The target was the MOSC domain-containing protein from Vulcanimicrobiota bacterium.

Target sequence: MIGIVEWIRRYPVKSLAGVELQEAQIDAGGIPGDRAQALIVREGHVRVDKTYRGKENNLLHTTATIDEAQSFAARTGVIVEPRSDESHYFDCAPISLILDHWINEASELVGYELEPLRFRPNLFARAAPEFQENESSLVSATLAIGSVVLRVRKPIERCVTPTYDLQTGLSDPKVLREITQHRGACLGIYCDVEVSGRVSRGDSIRLSVQRDGSARILDAVEKVAHKDAIPES

Starting minibinder sequence: MLEKLVELLLKLKGLSEDDFDNRILNVFYGNLDDESALKAKALYSKAAVEFDKTKDYEKLAKDIKDIAEKMNYSLKDFVKEFKKFVN

Predicted structure:
């Protein structure tokens, strides 16, 4: 066991505020309804015909409705239109997961507590006390959570958007500087869905054993990780 | 150095627009003071809109050079740090 699910979130409109769930179905496309809509820029000083993003509006991630987001955009000369698609508007993979100790490390570097919502994960979890590894240790590992099986694709490269305070919208560039300098510019993991199923708040996160996967490597490290091990020289 | 920056930008051609921008902005945020990082982000956002229209890598590299120099950050130092995100 590497952690326990603390909360689950879905973000119905890309870049807008999310909804907390006590449990969720996860299929090959992720959580149904997650990033099912986006706002498309029609006019303005930002990329036309592209999604309107948190990089372009510091309060977008806490904006609850499309109408409110359109009003904020218009005040800066940006016209956006909602668009729905049967496919999802996520950036890389259908599921994102963060363990709390990754945020705790970033918080210590920055000098204050960073709220997980700055990073907009689908799954936020508390790490087991014995699991202190970083994101790179999980690449290609398989995670069993409830009846879902996820495969870790890669660490999530971070942008400027987590620098925005969720209440004030003010940017603190130190947030990204410390992540870039000390965490390889990454926080959290992108995951693919190997087995569809359900996940609930309080579910254990466990490494699944693979014949050739990273899970076997992690098990070996845990078994032999003691200071008195004698290497051949 | 400008030719080297163009070469590095071309190596990122296959990335999404977000990932492409993120790697450039991470150099500025990782290496500039807070005020300069915010100014660089604003200037880069304008350059990125133009680049989206033209796909002119030489112009983008010149824009990045000009932004860096306005922040008292040399193109040489930018290229040194940017290499960490290309490889």

All structures and binding outcomes described here were predicted by a computer model rather than measured.

The first candidate made the replacements K41Q, V49I and D52A in the binder's third helix. K41 had hydrogen-bonded to the backbone of target K55 and rested on target V160, while V49 and D52 lay against target V46 and R47, respectively. Computed binding went down sharply, so the starting design remained the baseline. Q41 lost the hydrogen bond and A52 had no stable partner, though I49 still met V46. The damage could not be assigned to any one replacement.

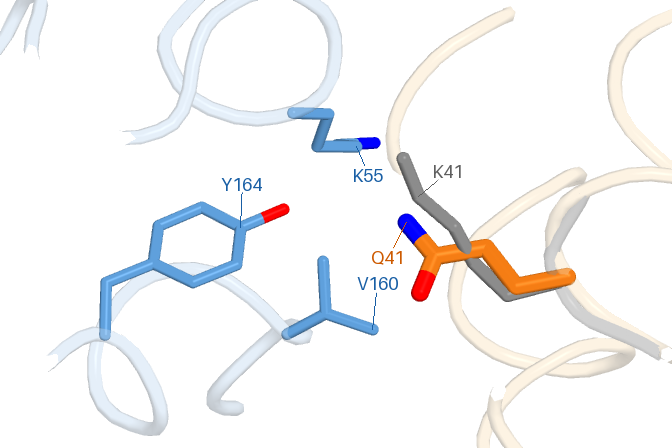
K41Q beside target K55, V160 and Y164, with the old side chain in gray, the new one in orange and target residues in blue. Only one of the repeated predictions is pictured each time, with dashes for its possible hydrogen bonds; the text goes by what most predictions agree on, which may be fewer bonds.

Next came D21R, R23H and D34T. Binder D21 and R23, in the second helix, had formed salt bridges with target R47 and E157, while D34, in the third, paired with target R177 and touched P173. This candidate was expected to be a much weaker binder. The model could not place it reliably, so its contacts were unknown. Removing these charge pairs together was a plausible cause.

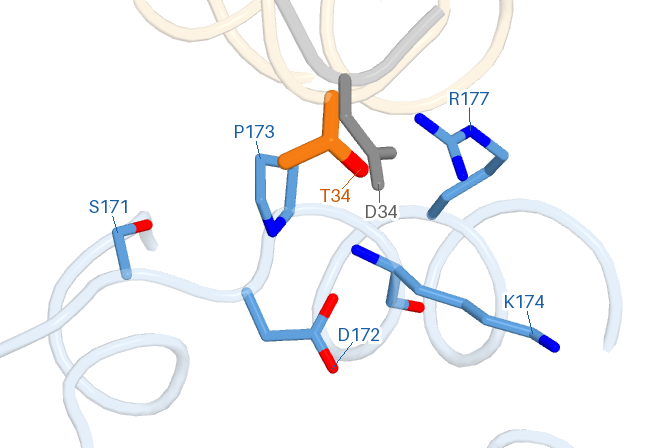
D34T near target S171, D172, P173, K174 and R177, with the candidate overlaid on the baseline's pose.

V49D changed the binder valine that sat against target V46. The candidate was predicted to bind more weakly. D49 left V46 and only grazed target H45 and R47, suggesting that a carboxylate was a poor substitute at this nonpolar contact.

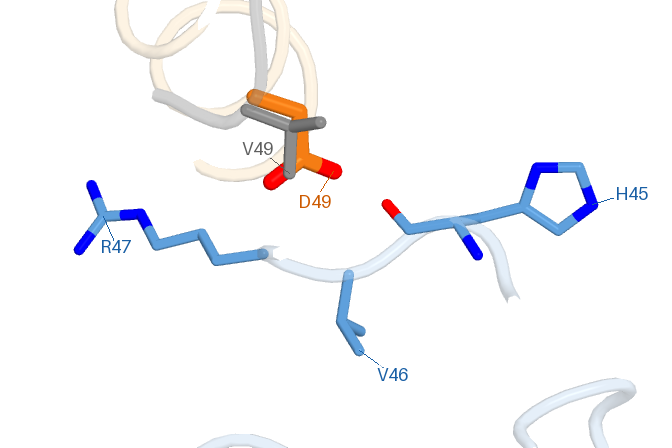
V49D with target H45, V46 and R47.

In the binder's third helix, A37V enlarged an alanine that just reached target P173. Computed binding fell. V37 made fuller contact with the proline, but binder N22 and N26 lost hydrogen bonds to target K55 and T180, and binder L25 left target V160. The branched side chain may have nudged the neighboring helix out of position.

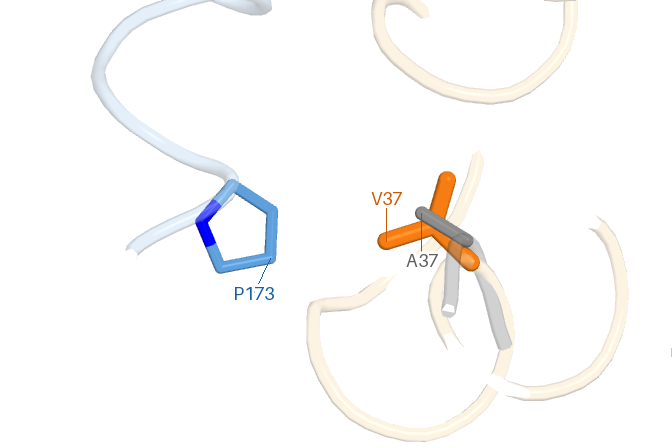
A37V next to target P173.

L25E put a charge in the binder's second helix, where leucine had leaned on target V160. Predicted binding was essentially unchanged, and the replacement was not kept. E25 formed a salt bridge with target K55 while binder D18 lost its own, so the lysine apparently just swapped partners.

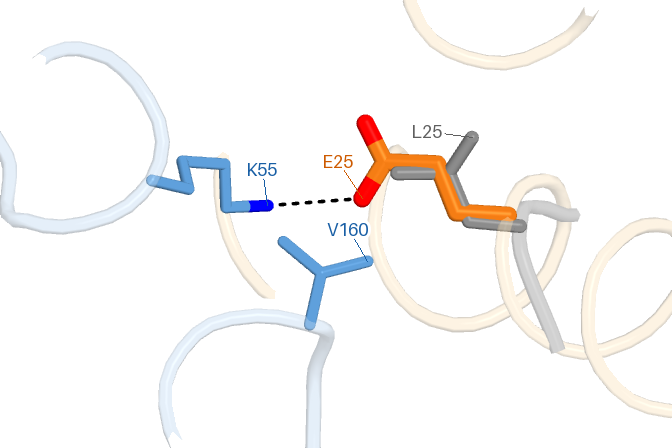
L25E with target K55 and V160.

K41Q was then tried alone, replacing the binder lysine that reached target V160 and the backbone of K55. The result was expected to be a weaker binder. Glutamine kept the V160 contact but not the hydrogen bond, probably because it lacked lysine's reach and charged tip. The drop was smaller than in the first candidate, suggesting that V49I, D52A or both had added to that loss.

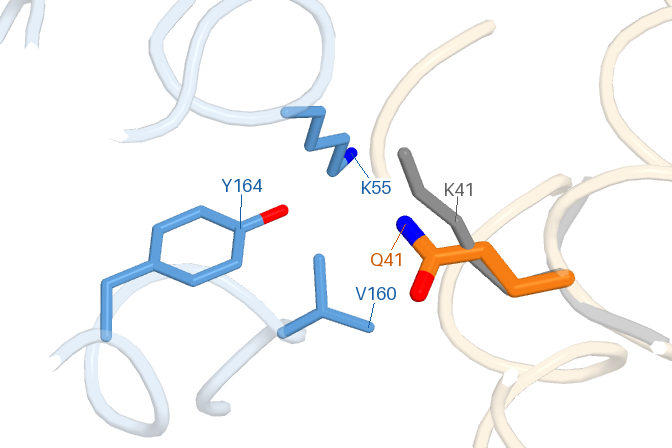
K41Q as a single replacement, with target K55, V160 and Y164.

Another candidate combined E17Y, D18Y and L38Y. In the binder's second helix, E17 had lain along target R47 and K50, forming a salt bridge with the latter, and D18 had paired with target R53 and K55. Binder L38 touched target P173. This combination was predicted to bind far more weakly. Y17 hydrogen-bonded to target T51, Y18 lay against R53, K55 and C159, and Y38 hydrogen-bonded to the backbone of target S171. These gains evidently did not make up for the lost salt bridges and the hydrogen bonds given up by binder N22 and N26.

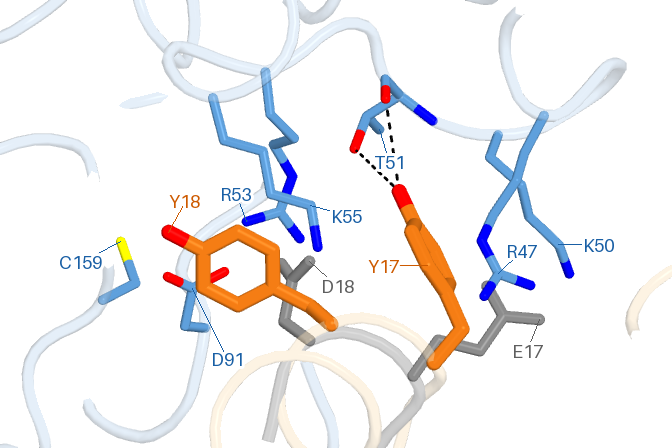
D18Y and E17Y among target R47, K50, T51, R53, K55, D91 and C159.

R23F exchanged the binder arginine paired with target E157 for an aromatic ring. Computed binding dropped steeply. F23 hardly reached E157, and binder N26 lost its hydrogen bond to target T180. The likely problem was that phenylalanine offered the carboxylate neither a charge nor a hydrogen-bond donor.

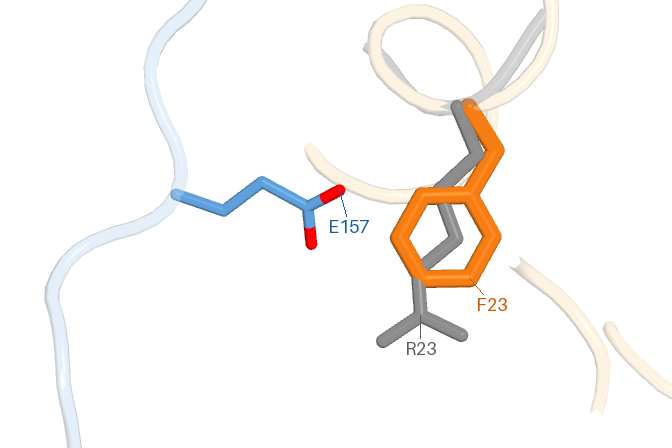
R23F opposite target E157.

D18Y, N26Y and D34N followed as a set. Binder D18 had paired with target R53 and K55 but sat near the acidic D91. N26, in the binder's second helix, had touched target L176 and hydrogen-bonded to T180 and the R158 backbone. Binder D34 had paired with target R177 but lay close to the acidic D172. The candidate was predicted to bind more tightly, and it became the baseline with all three replacements.

Y26 kept the R158 backbone bond and spread over target L176, T180 and A185. N34 hydrogen-bonded to both D172 and R177, whereas Y18 only brushed R53 and K55. Binder A37 and F85 also settled against target P173 and T180, respectively. Broader packing and relief of charge repulsion were reasonable explanations, though no replacement could take the credit alone.

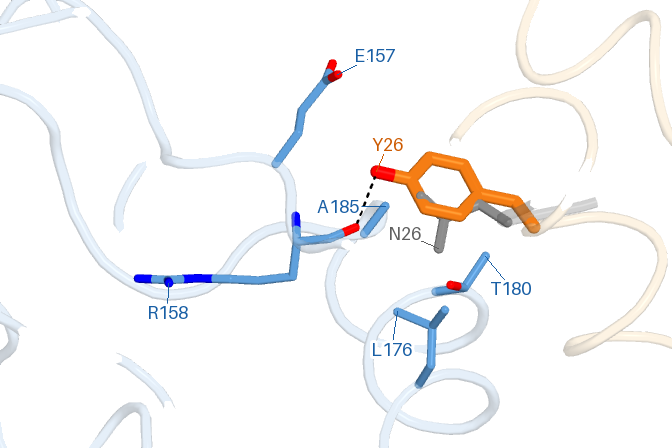
N26Y with target E157, R158, L176, T180 and A185.

On this baseline, R23Y replaced the binder arginine that still paired with target E157. Computed binding stayed about level, and R23 was retained. Y23 lay against E157 and hydrogen-bonded to it. The contrast with phenylalanine suggested that a donor could stand in for the positive charge, although the two rings were tried on different baselines.

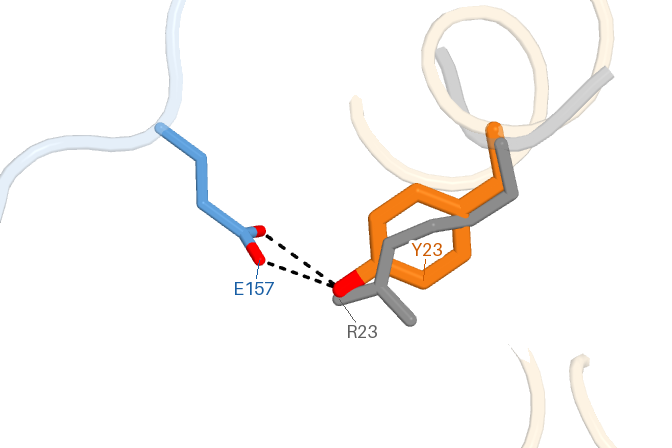
R23Y opposite target E157.

The next candidate carried Y18E, A37V and F85D. Binder Y18 had lightly touched target R53 and K55, A37 rested on target P173, and F85, in the fifth helix, rested on target T180. It was expected to be a weaker binder. E18 gained a salt bridge with R53 but sat near target D91, V37 stayed on P173, and D85 found no lasting partner. Binder Y26 also lost target L176, and N34 its bond to target D172. A37V had already lowered predicted binding by itself, but the other replacements may have contributed.

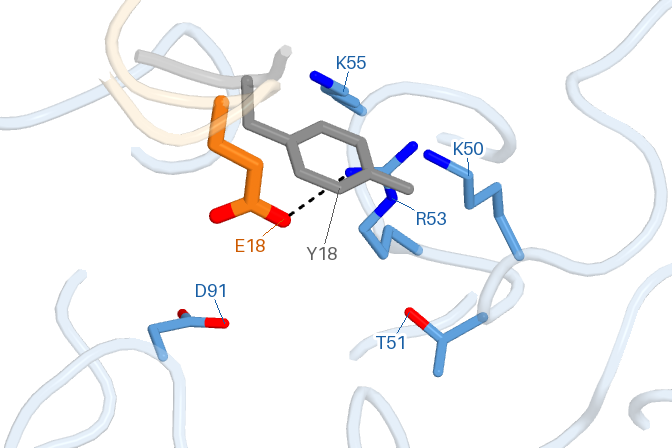
Y18E among target K50, T51, R53, K55 and D91.

E17L removed the binder glutamate that lay along target R47 and paired with K50. The candidate was predicted to bind about as tightly as the baseline, which kept E17. Leucine touched only R47, while binder Y18 moved against target K55. The K50 salt bridge therefore seemed dispensable, perhaps because packing made up for it.

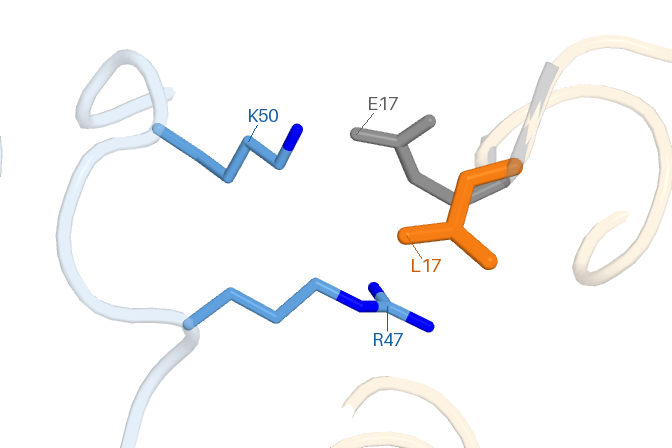
E17L with target R47 and K50.

E17Q, Y29W and A48N were made together. Besides the contacts of binder E17 with target R47 and K50, these involved binder A48, which skimmed R47, and Y29 in the second helix. That tyrosine nestled against target V160, P173 and L176, and its backbone hydrogen-bonded to target R177. Computed binding went down by a wide margin. Yet W29 kept those contacts and added target T163, Q17 lost K50 but hydrogen-bonded to R47, and N48 remained marginal. The contacts did not explain the loss.

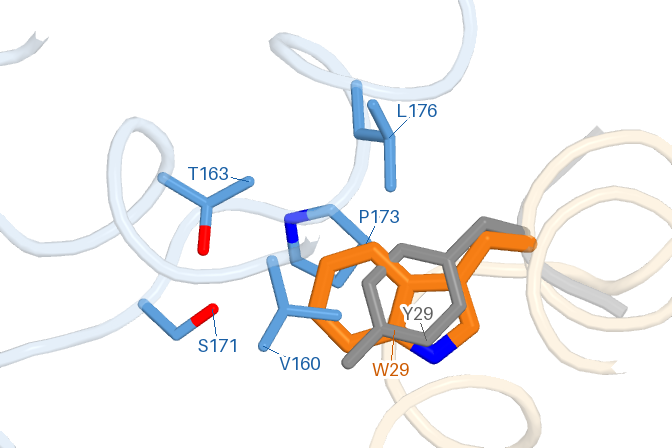
Y29W with target V160, T163, S171, P173 and L176.

Y29E, by itself, replaced the binder ring lying against target V160, P173 and L176. It was predicted to bind much more weakly, and no trustworthy arrangement of the complex emerged. A carboxylate probably could neither cover this nonpolar patch nor tolerate burial there.

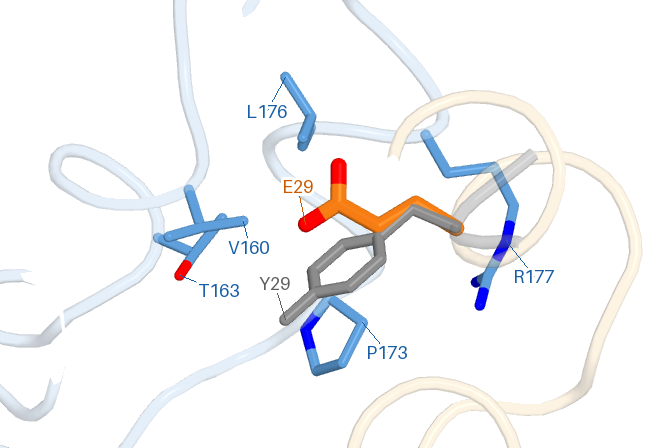
Y29E near target V160, T163, P173, L176 and R177, with the candidate overlaid on the baseline's pose.

E17R reversed the charge of the binder residue facing target R47 and K50. Computed binding declined. R17 still touched R47, but now brought a positive charge next to it. Since neutral leucine had been tolerated, repulsion was a likelier cause than the missing salt bridge.

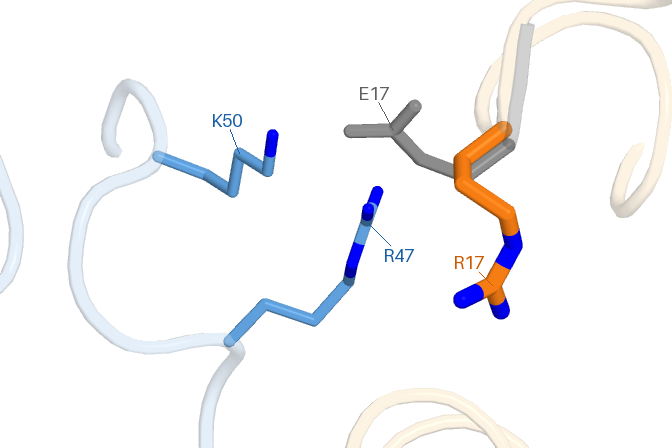
E17R with target R47 and K50.

A further candidate joined Y26I, K41E and A48D. Binder Y26 had covered target L176, T180 and A185 and bonded to the R158 backbone. Binder K41 had engaged target V160 and the K55 backbone, and A48 had been at the edge of target R47. This was expected to be a far weaker binder. I26 retained only L176, and E41 lost the hydrogen bond and scarcely met target V160 and Y164. D48 gained a salt bridge with R47, but binder D21 lost its own. The reduced contacts at positions 26 and 41 probably outweighed the new charge pairs.

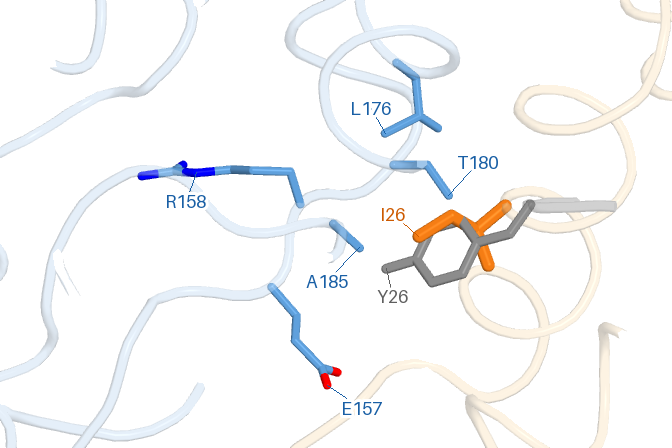
Y26I with target E157, R158, L176, T180 and A185.

Y26F removed just the hydroxyl from the binder tyrosine that covered target L176, T180 and A185 and bonded to the R158 backbone. Predicted binding weakened. F26 kept the packing and also touched target E157 and R158, but made no hydrogen bond. This comparison suggested that the donor mattered as well as the ring.

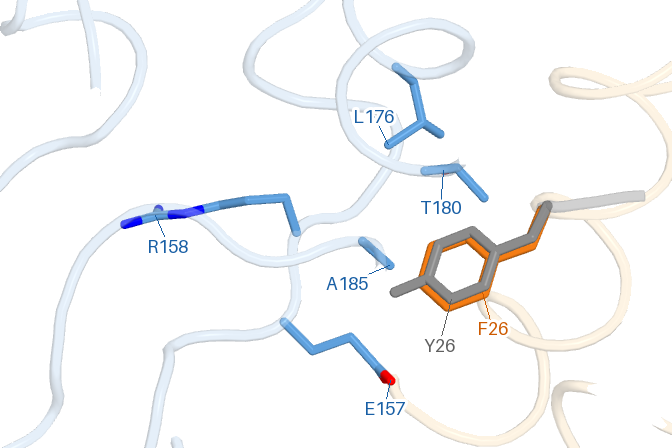
Y26F with target E157, R158, L176, T180 and A185.

Y26W put a larger ring at the same binder position, where tyrosine had met target R158, L176, T180 and A185. Computed binding went up, and this candidate became the baseline. W26 kept the R158 backbone bond and the packing, and extended onto target E157. Tryptophan probably suited the site because it combined a broad surface with an NH donor.

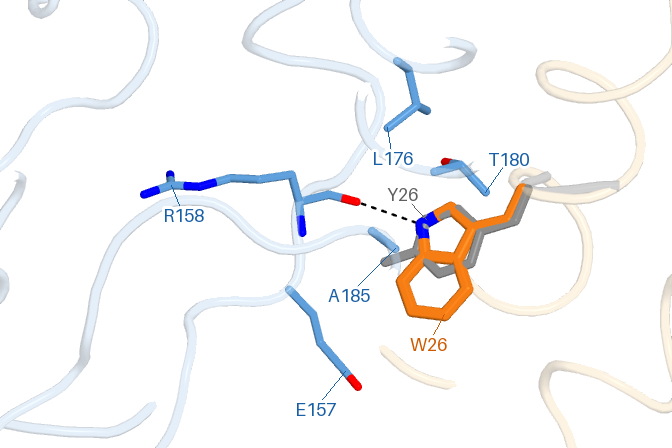
Y26W with target E157, R158, L176, T180 and A185.

This design, differing from the start by D18Y, N26W and D34N, was the best overall. It was predicted to bind more tightly than the starting design, with a confidently modelled interface.

Final sequence: MLEKLVELLLKLKGLSEYDFDNRILWVFYGNLDNESALKAKALYSKAAVEFDKTKDYEKLAKDIKDIAEKMNYSLKDFVKEFKKFVN

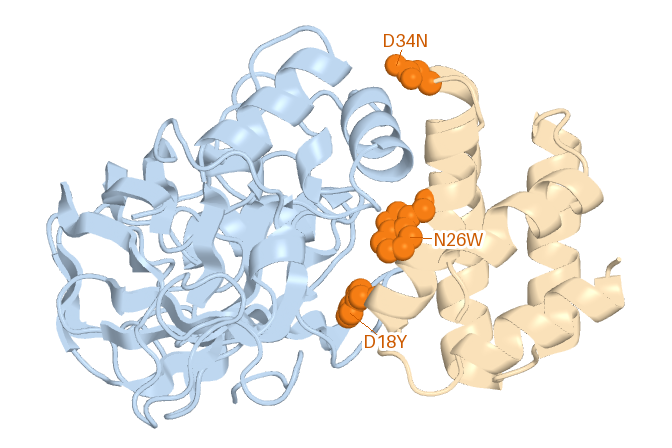
The final complex, with the target in pale blue, the binder in pale orange and side chains differing from the start as orange spheres.

The predictions favored an interface carried by the binder's second and third helices. Position 26 did best with a large aromatic hydrogen-bond donor, covering target L176, T180 and A185 while bonding to the R158 backbone. Tyrosine suited binder position 29, against target V160, P173 and L176. Position 23 called for arginine or another donor, such as tyrosine, toward target E157, and position 41 for lysine reaching the target K55 backbone. Small alanine suited position 37, and nonpolar valine suited position 49 against target V46. Neutral N34 between target D172 and R177, and Y18 beside target R53, were supported only as part of a combination. Binder positions 17 and 25 were more forgiving.

The predictions argued against acidic side chains at binder positions 29 and 49, a positive charge at 17, rings without a donor at 23 and 26, valine at 37, and giving up the lysine at 41. New contacts alone did not ensure tighter predicted binding, particularly when existing hydrogen bonds were lost.